Researcher: How does a helical minibinder grip a site made of exposed strand backbone, serine-rich turns and charged loops, with only scattered aromatic rings to pack against? The target is the type III secretion system protein PrgE from Lactococcus.

Target sequence: MGSYKKHEGVREKKEHKMFAEGVHEGTIKFVKLTKSSSGSDMMSLLVEGKEGEGAFYNLAFSPDNIEASEDFMNYILSSIEDNGVEIPDLDFGYNKDTAQFLKDKAVYIRIKQTTYKGKIDGKIEAFLNQEEFDDEEWDEELD

Starting binder, 64 residues: GESEEEVLEELKEIAEEMMEDSKEVLKDVSGVKDPAERERLIAEREQHIMNTYYRKIYNVLYNR

In silico complex, binder last:
Amino acid sequence: MGSYKKHEGVREKKEHKMFAEGVHEGTIKFVKLTKSSSGSDMMSLLVEGKEGEGAFYNLAFSPDNIEASEDFMNYILSSIEDNGVEIPDLDFGYNKDTAQFLKDKAVYIRIKQTTYKGKIDGKIEAFLNQEEFDDEEWDEELD
Amino acid sequence: GESEEEVLEELKEIAEEMMEDSKEVLKDVSGVKDPAERERLIAEREQHIMNTYYRKIYNVLYNR
Repeated sequence: MGSYKKHEGVREKKEHKMFAEGVHEGTIKFVKLTKSSSGSDMMSLLVEGKEGEGAFYNLAFSPDNIEASEDFMNYILSSIEDNGVEIPDLDFGYNKDTAQFLKDKAVYIRIKQTTYKGKIDGKIEAFLNQEEFDDEEWDEELD
Repeated sequence: GESEEEVLEELKEIAEEMMEDSKEVLKDVSGVKDPAERERLIAEREQHIMNTYYRKIYNVLYNR
């Protein structure tokens, strides 16, 4: 028999919802090293927002896309740095050390609404540095 | 409200639809000649599938 523990208070309802279009602060909650359907190495990040939002971001690491992969990684790292984190001298890429570093890091993201197979999603279009985030947040307030 | 049987049927329908969408990712990009663009599109479309079906499953289980 397990011991009884009375549940007190109102249970907080957990929701995972789509990010609204625009810019957001987020946190990389976990990072998975996996494979895409074509067999390419793929890093999958789950980014969560402050109001229960969640979205995956997939970064493929293939020989045909190496320069772009490096650019996208640098956008993520710049966003992390601008959130107050020193970037260590690691071999950033498709490896365990990178995944461990990225976990729990605060980022700025731009969300664009997209449709695929008749389903709407709030896609992470980009990771932003502080200047981009501040500028775009200001523009959203004026609209 | 939904019975346990109705919830399980709904989850089964979602899983079947997810599988159908996932099978089509490689087909949908088969005409893309630039390998870098093809890989980018695969990752992007799998991301979309993960997001939309993750939210649907979560809503069935926790937000009724």

Modeller: It has to satisfy polar groups as it covers them, here mostly with its second helix. All the structures and binding effects are computed predictions, not measurements.

Researcher: Binder Thr52, in the second helix, rests against target Lys119. With T52Q, is the predicted hold any different?

Modeller: Not really, so the parent sequence stays. Gln52 keeps that contact and hydrogen-bonds to the backbone of target Ile120, but binder Asp21 loses its salt bridge to Lys119. The gain and loss may cancel.

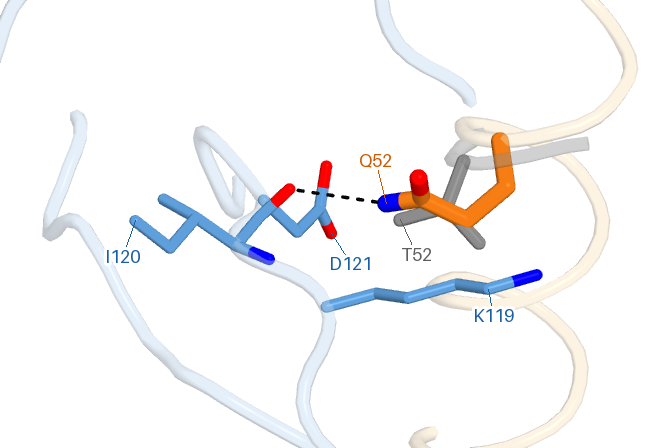
T52Q, with the old side chain gray, the new one orange, and target Lys119, Ile120 and Asp121 blue. In every panel, a dashed line is a polar contact in that particular model; the discussion ignores those that don't recur across predictions.

Researcher: Binder Asn51 touches target Ala55, Phe56 and Asp121, hydrogen-bonding to Asp121 and the Phe56 backbone. What is N51S likely to do to binding?

Modeller: It is predicted to enhance it, and joins the parent sequence. Ser51 keeps only the backbone bond. Among other shifts, binder Tyr54 reaches target Leu46, and binder Asn59 bonds to the backbone of target His16. A smaller side chain may let the helix settle better against the strand.

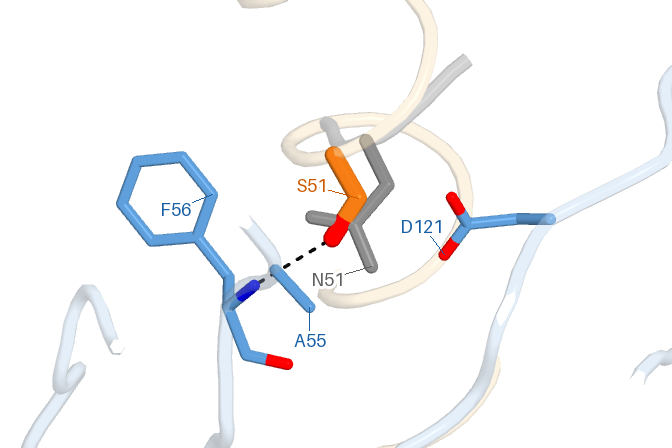
N51S with target Ala55, Phe56 and Asp121.

Researcher: Binder Lys56 sits near a like charge, target Lys119. Suppose we introduce K56R: what happens?

Modeller: Predicted binding stays put, and Lys56 remains. Arginine is also positive and also near Lys119, so any repulsion presumably persists.

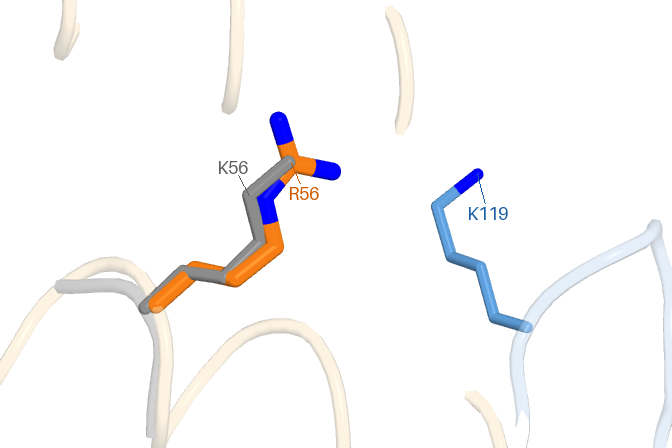
K56R with target Lys119.

Researcher: Binder Glu46 lies against target Ser36 and Ser37, hydrogen-bonding to the latter's side chain and backbone. Does E46L weaken binding?

Modeller: Yes, greatly, in the prediction, so Glu46 stays. The variant has no reliable placement from which to read contacts. Leucine cannot accept those hydrogen bonds, which probably leaves the serine turn without a partner.

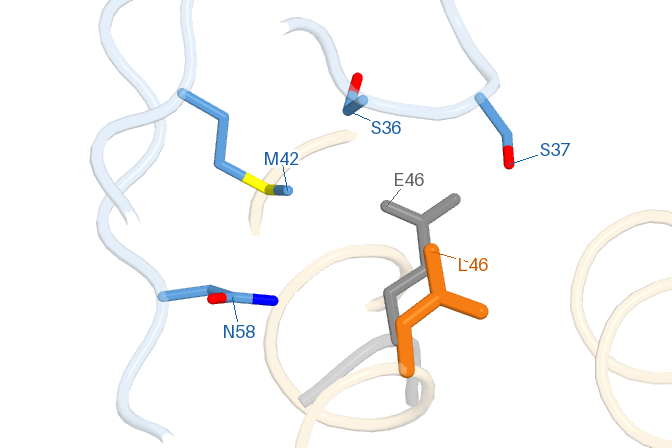
E46L laid onto the parent's pose, with target Ser36, Ser37, Met42 and Asn58.

Researcher: Binder His48 bonds to the backbone of target Thr114 and Lys119, and touches Tyr116, Lys119 and Asp121. Does the H48I variant hold on any differently?

Modeller: Yes, it is predicted to lose hold, and is dropped. Ile48 contacts Thr114 and Tyr116, but both hydrogen bonds vanish. Nonpolar packing seems a poor substitute for ring nitrogens that pair with backbone.

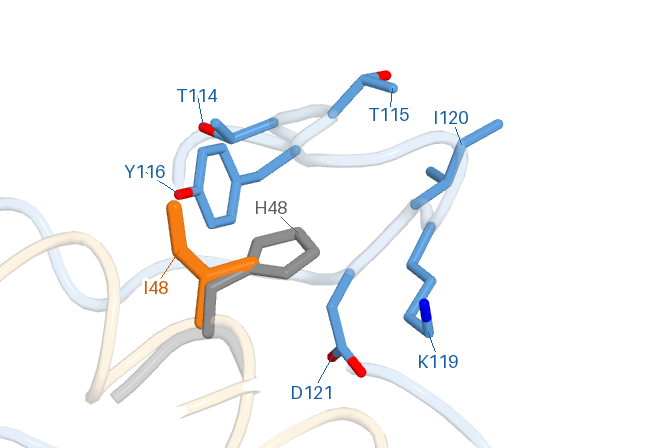
H48I with target Thr114, Tyr116, Lys119 and Asp121.

Researcher: Binder Arg40 only grazes target Asn65, while binder Arg45 leans on target Tyr116. What are R40M and R45K together likely to do?

Modeller: Enhance predicted binding, and both enter the parent sequence. Met40 meets Phe72 on a target helix, while Lys45 stays on Tyr116. Flexible, nonpolar methionine suits an aromatic ring, though this variant alone cannot divide the credit.

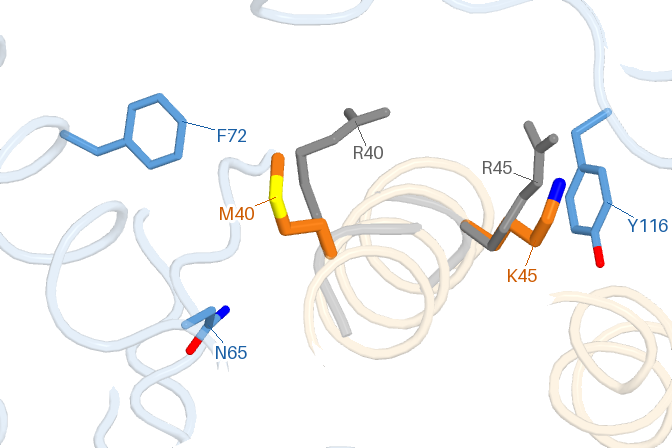
R40M and R45K with target Asn65, Phe72 and Tyr116.

Researcher: Binder Ser51 now bonds to target Asp121 as well as the Phe56 backbone. What happens if S51N brings asparagine back?

Modeller: Computed binding decreases sharply, so serine stays. Asn51 makes both bonds and adds packing against target Ala55, Phe56 and Asp121, yet the binder's first helix loses contacts with target Lys117 and Lys119. The extra bulk may compromise the wider fit, even as local contacts multiply.

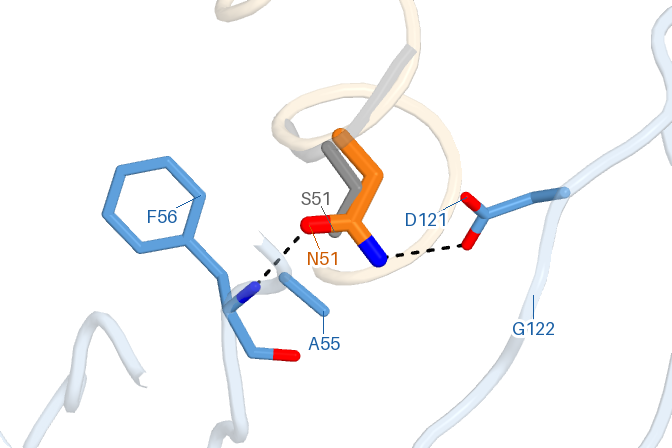
S51N with target Ala55, Phe56 and Asp121.

Researcher: In the first helix, binder Glu24 lies along target Lys117 and forms a salt bridge with it. Does E24W weaken binding?

Modeller: No, modelled binding looks unaffected, and the parent sequence stands. Trp24 still touches Lys117, so a ring against the lysine chain may compensate for the lost charge pair.

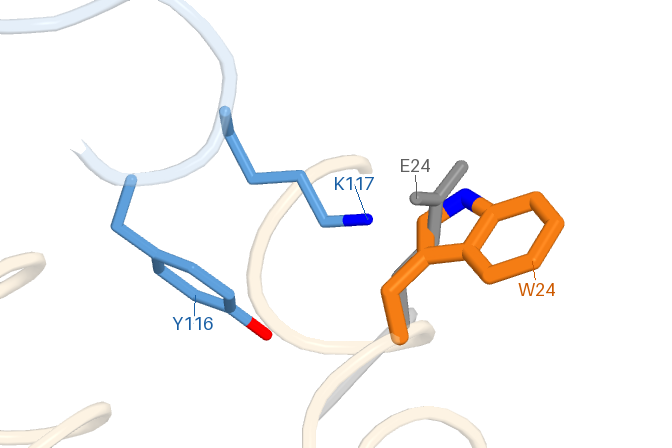
E24W with target Tyr116 and Lys117.

Researcher: Late in the second helix, binder Tyr58 contacts target His16. If we swap in Y58M, does the hold change?

Modeller: Yes, the binder is predicted to hold on better, and Met58 is carried forward. It still contacts His16, which gains packing from binder Asn59 and loses it from binder Tyr54. A flexible chain may accommodate the histidine better than a rigid ring does.

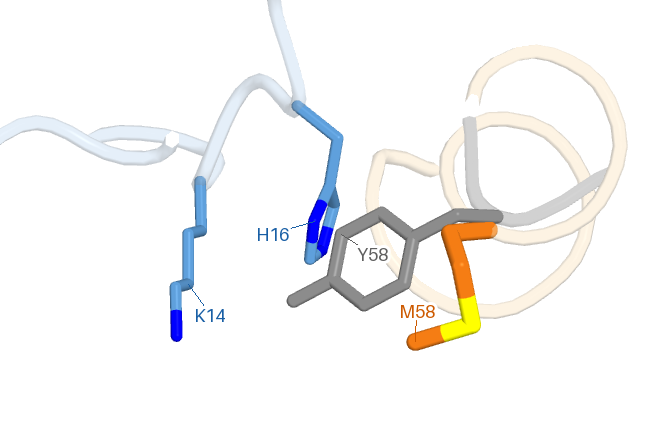
Y58M with target Lys14 and His16.

Researcher: Binder Glu17, in the first helix, forms a salt bridge with target Lys119. What is E17D likely to do?

Modeller: Likely nothing, according to the prediction, so Glu17 remains. The shorter aspartate makes no lasting target contact. That bridge may be dispensable because binder Asp21 is also placed to pair with Lys119.

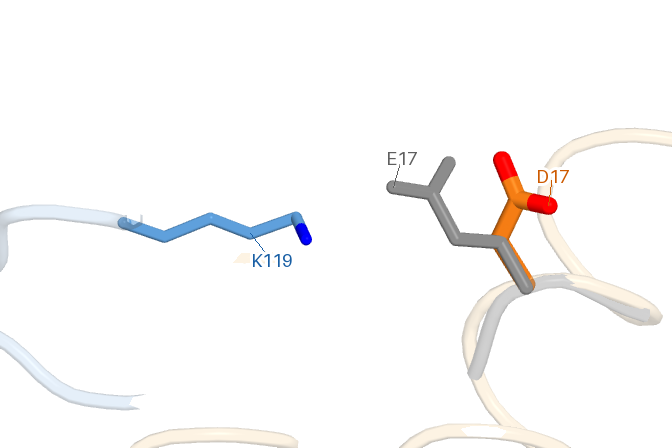
E17D with target Lys119.

Researcher: Binder Lys45 rests on target Tyr116. What happens with K45R alone?

Modeller: Predicted binding stays put, and Lys45 is retained. Arginine makes the same contact, so either long chain seems adequate. This points to Met40 as the source of the earlier paired gain.

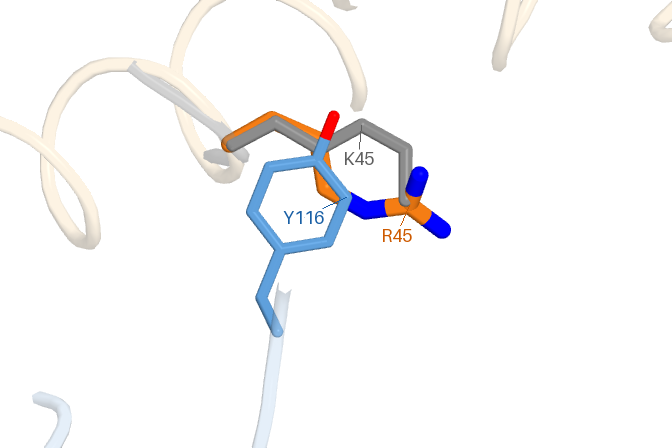
K45R with target Tyr116.

Researcher: Binder Glu10, in the first helix, has no stable target contact, while Glu46 engages target Ser36 and Ser37. Do E10R and E46D together weaken binding?

Modeller: No, computed binding looks unaffected, and neither is adopted. Arg10 finds no partner either. Asp46 keeps both bonds to Ser37, which binder Val25 and Ile42 now touch too. Set beside the leucine variant, this suggests that the carboxylate matters more than chain length.

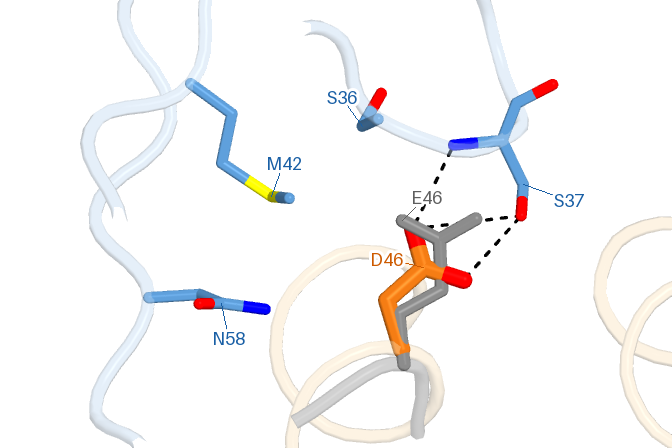
E46D with target Ser36, Ser37, Met42 and Asn58.

Researcher: Binder Glu39 hydrogen-bonds to target Ser38 and Ser40 and touches Ser62. The binder's terminal Arg64 just brushes target Lys13. With E39Y and R64E, is the hold any different?

Modeller: Yes, the modelled hold loosens, and both are discarded. Tyr39 lies against Ser40 and Ser62 without the hydrogen bonds, and Glu64 has no persistent contact. Losing the serine bonds is a plausible cause, but neither replacement is isolated.

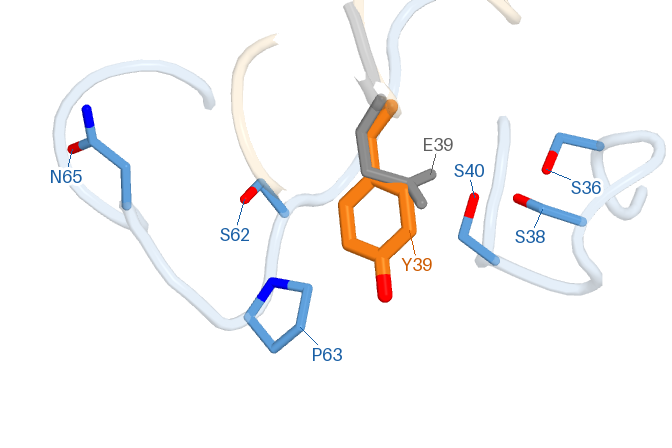
E39Y with target Ser38, Ser40 and Ser62.

Researcher: Binder Ala15, in the first helix, has no regular target partner, and Ala36, early in the second, touches target Asp64 and Asn65. What are A15I and A36G likely to do?

Modeller: They are expected to enhance binding, and both join the parent sequence. Ile15 stays off the target, Gly36 only skims that loop, and binder Met40 gains contact with Asn65. Removing a methyl group might ease the fit, but the contacts do not clearly explain the gain or assign it to either replacement.

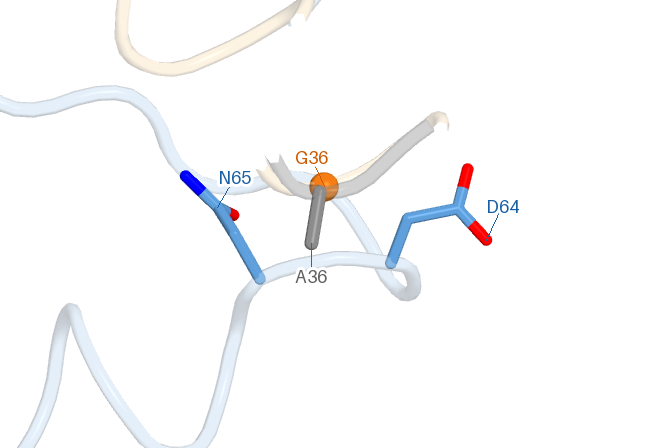
A36G with target Asp64 and Asn65.

Researcher: Binder Lys27, in the first helix, makes no sustained target contact. Suppose we introduce K27D: what happens?

Modeller: Predicted binding is unchanged, as is the parent sequence. Asp27 also lacks a partner, so the reversed charge is probably too remote to matter.

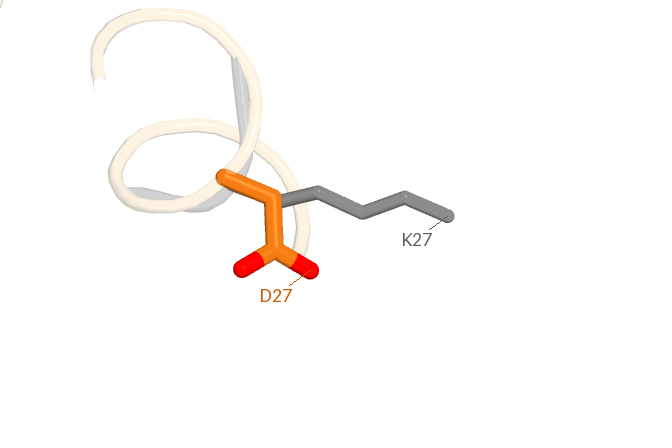
K27D, with no target residue near enough to draw.

Researcher: Binder Ala43 touches target Asn58 and bonds to it through its own backbone, while binder Met58 rests on target His16. Do A43Q and M58Y weaken binding?

Modeller: Yes, by a large predicted margin, so neither is kept. Gln43 extends across target Asn58, Leu59 and Ala60, bonding to the Ala60 backbone instead, and binder Leu26 leaves target Ser38. Binder Tyr58 and Tyr54 both touch His16. Tyr58 undoes an earlier gain, and glutamine may crowd a close approach, but its share is uncertain.

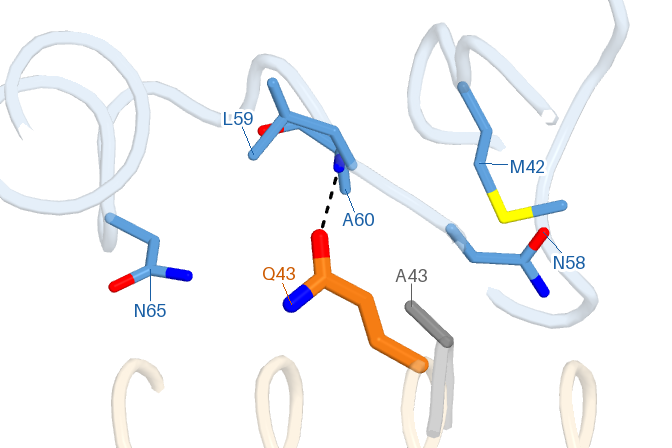
A43Q with target Asn58, Leu59 and Ala60.

Researcher: Which design comes out best overall?

Modeller: The one carrying A15I, A36G, R40M, R45K, N51S and Y58M. It is predicted to bind far better than the start, with a confidently modelled interface.

Final sequence: GESEEEVLEELKEIIEEMMEDSKEVLKDVSGVKDPGEREMLIAEKEQHIMSTYYRKIMNVLYNR

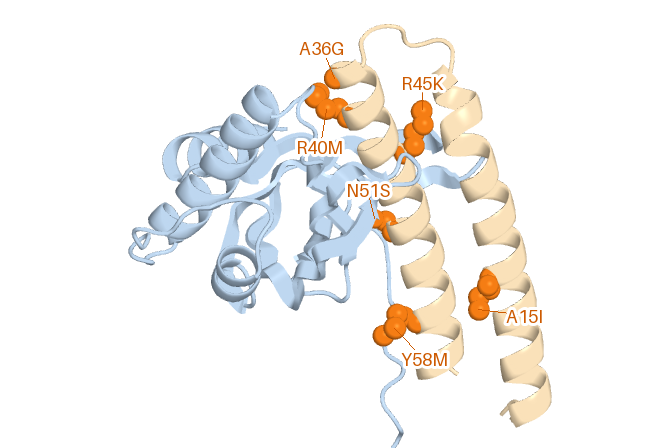
The final complex, with the target pale blue, the binder pale orange, and side chains that differ from the start as orange spheres.

Researcher: So what does this target want from a binder?

Modeller: The predictions favor a second helix with polar anchors: a carboxylate at binder position 46 for target Ser37, histidine at 48 for exposed backbone, and probably glutamate at 39 for target Ser38 and Ser40. They favor a small serine at 51 against the strand, and methionines at 40 and 58 for target Phe72 and His16. Binder Ile15 and Gly36 are supported only as a pair, and keeping Ala43 small is a tentative preference.

Binder positions 17, 24, 27, 45, 52 and 56 tolerate the replacements tried, without predicted gain. The predictions argue against trading the hydrogen-bonding anchors for hydrophobic side chains, and against adding bulk at 51, even when it brings more local contacts.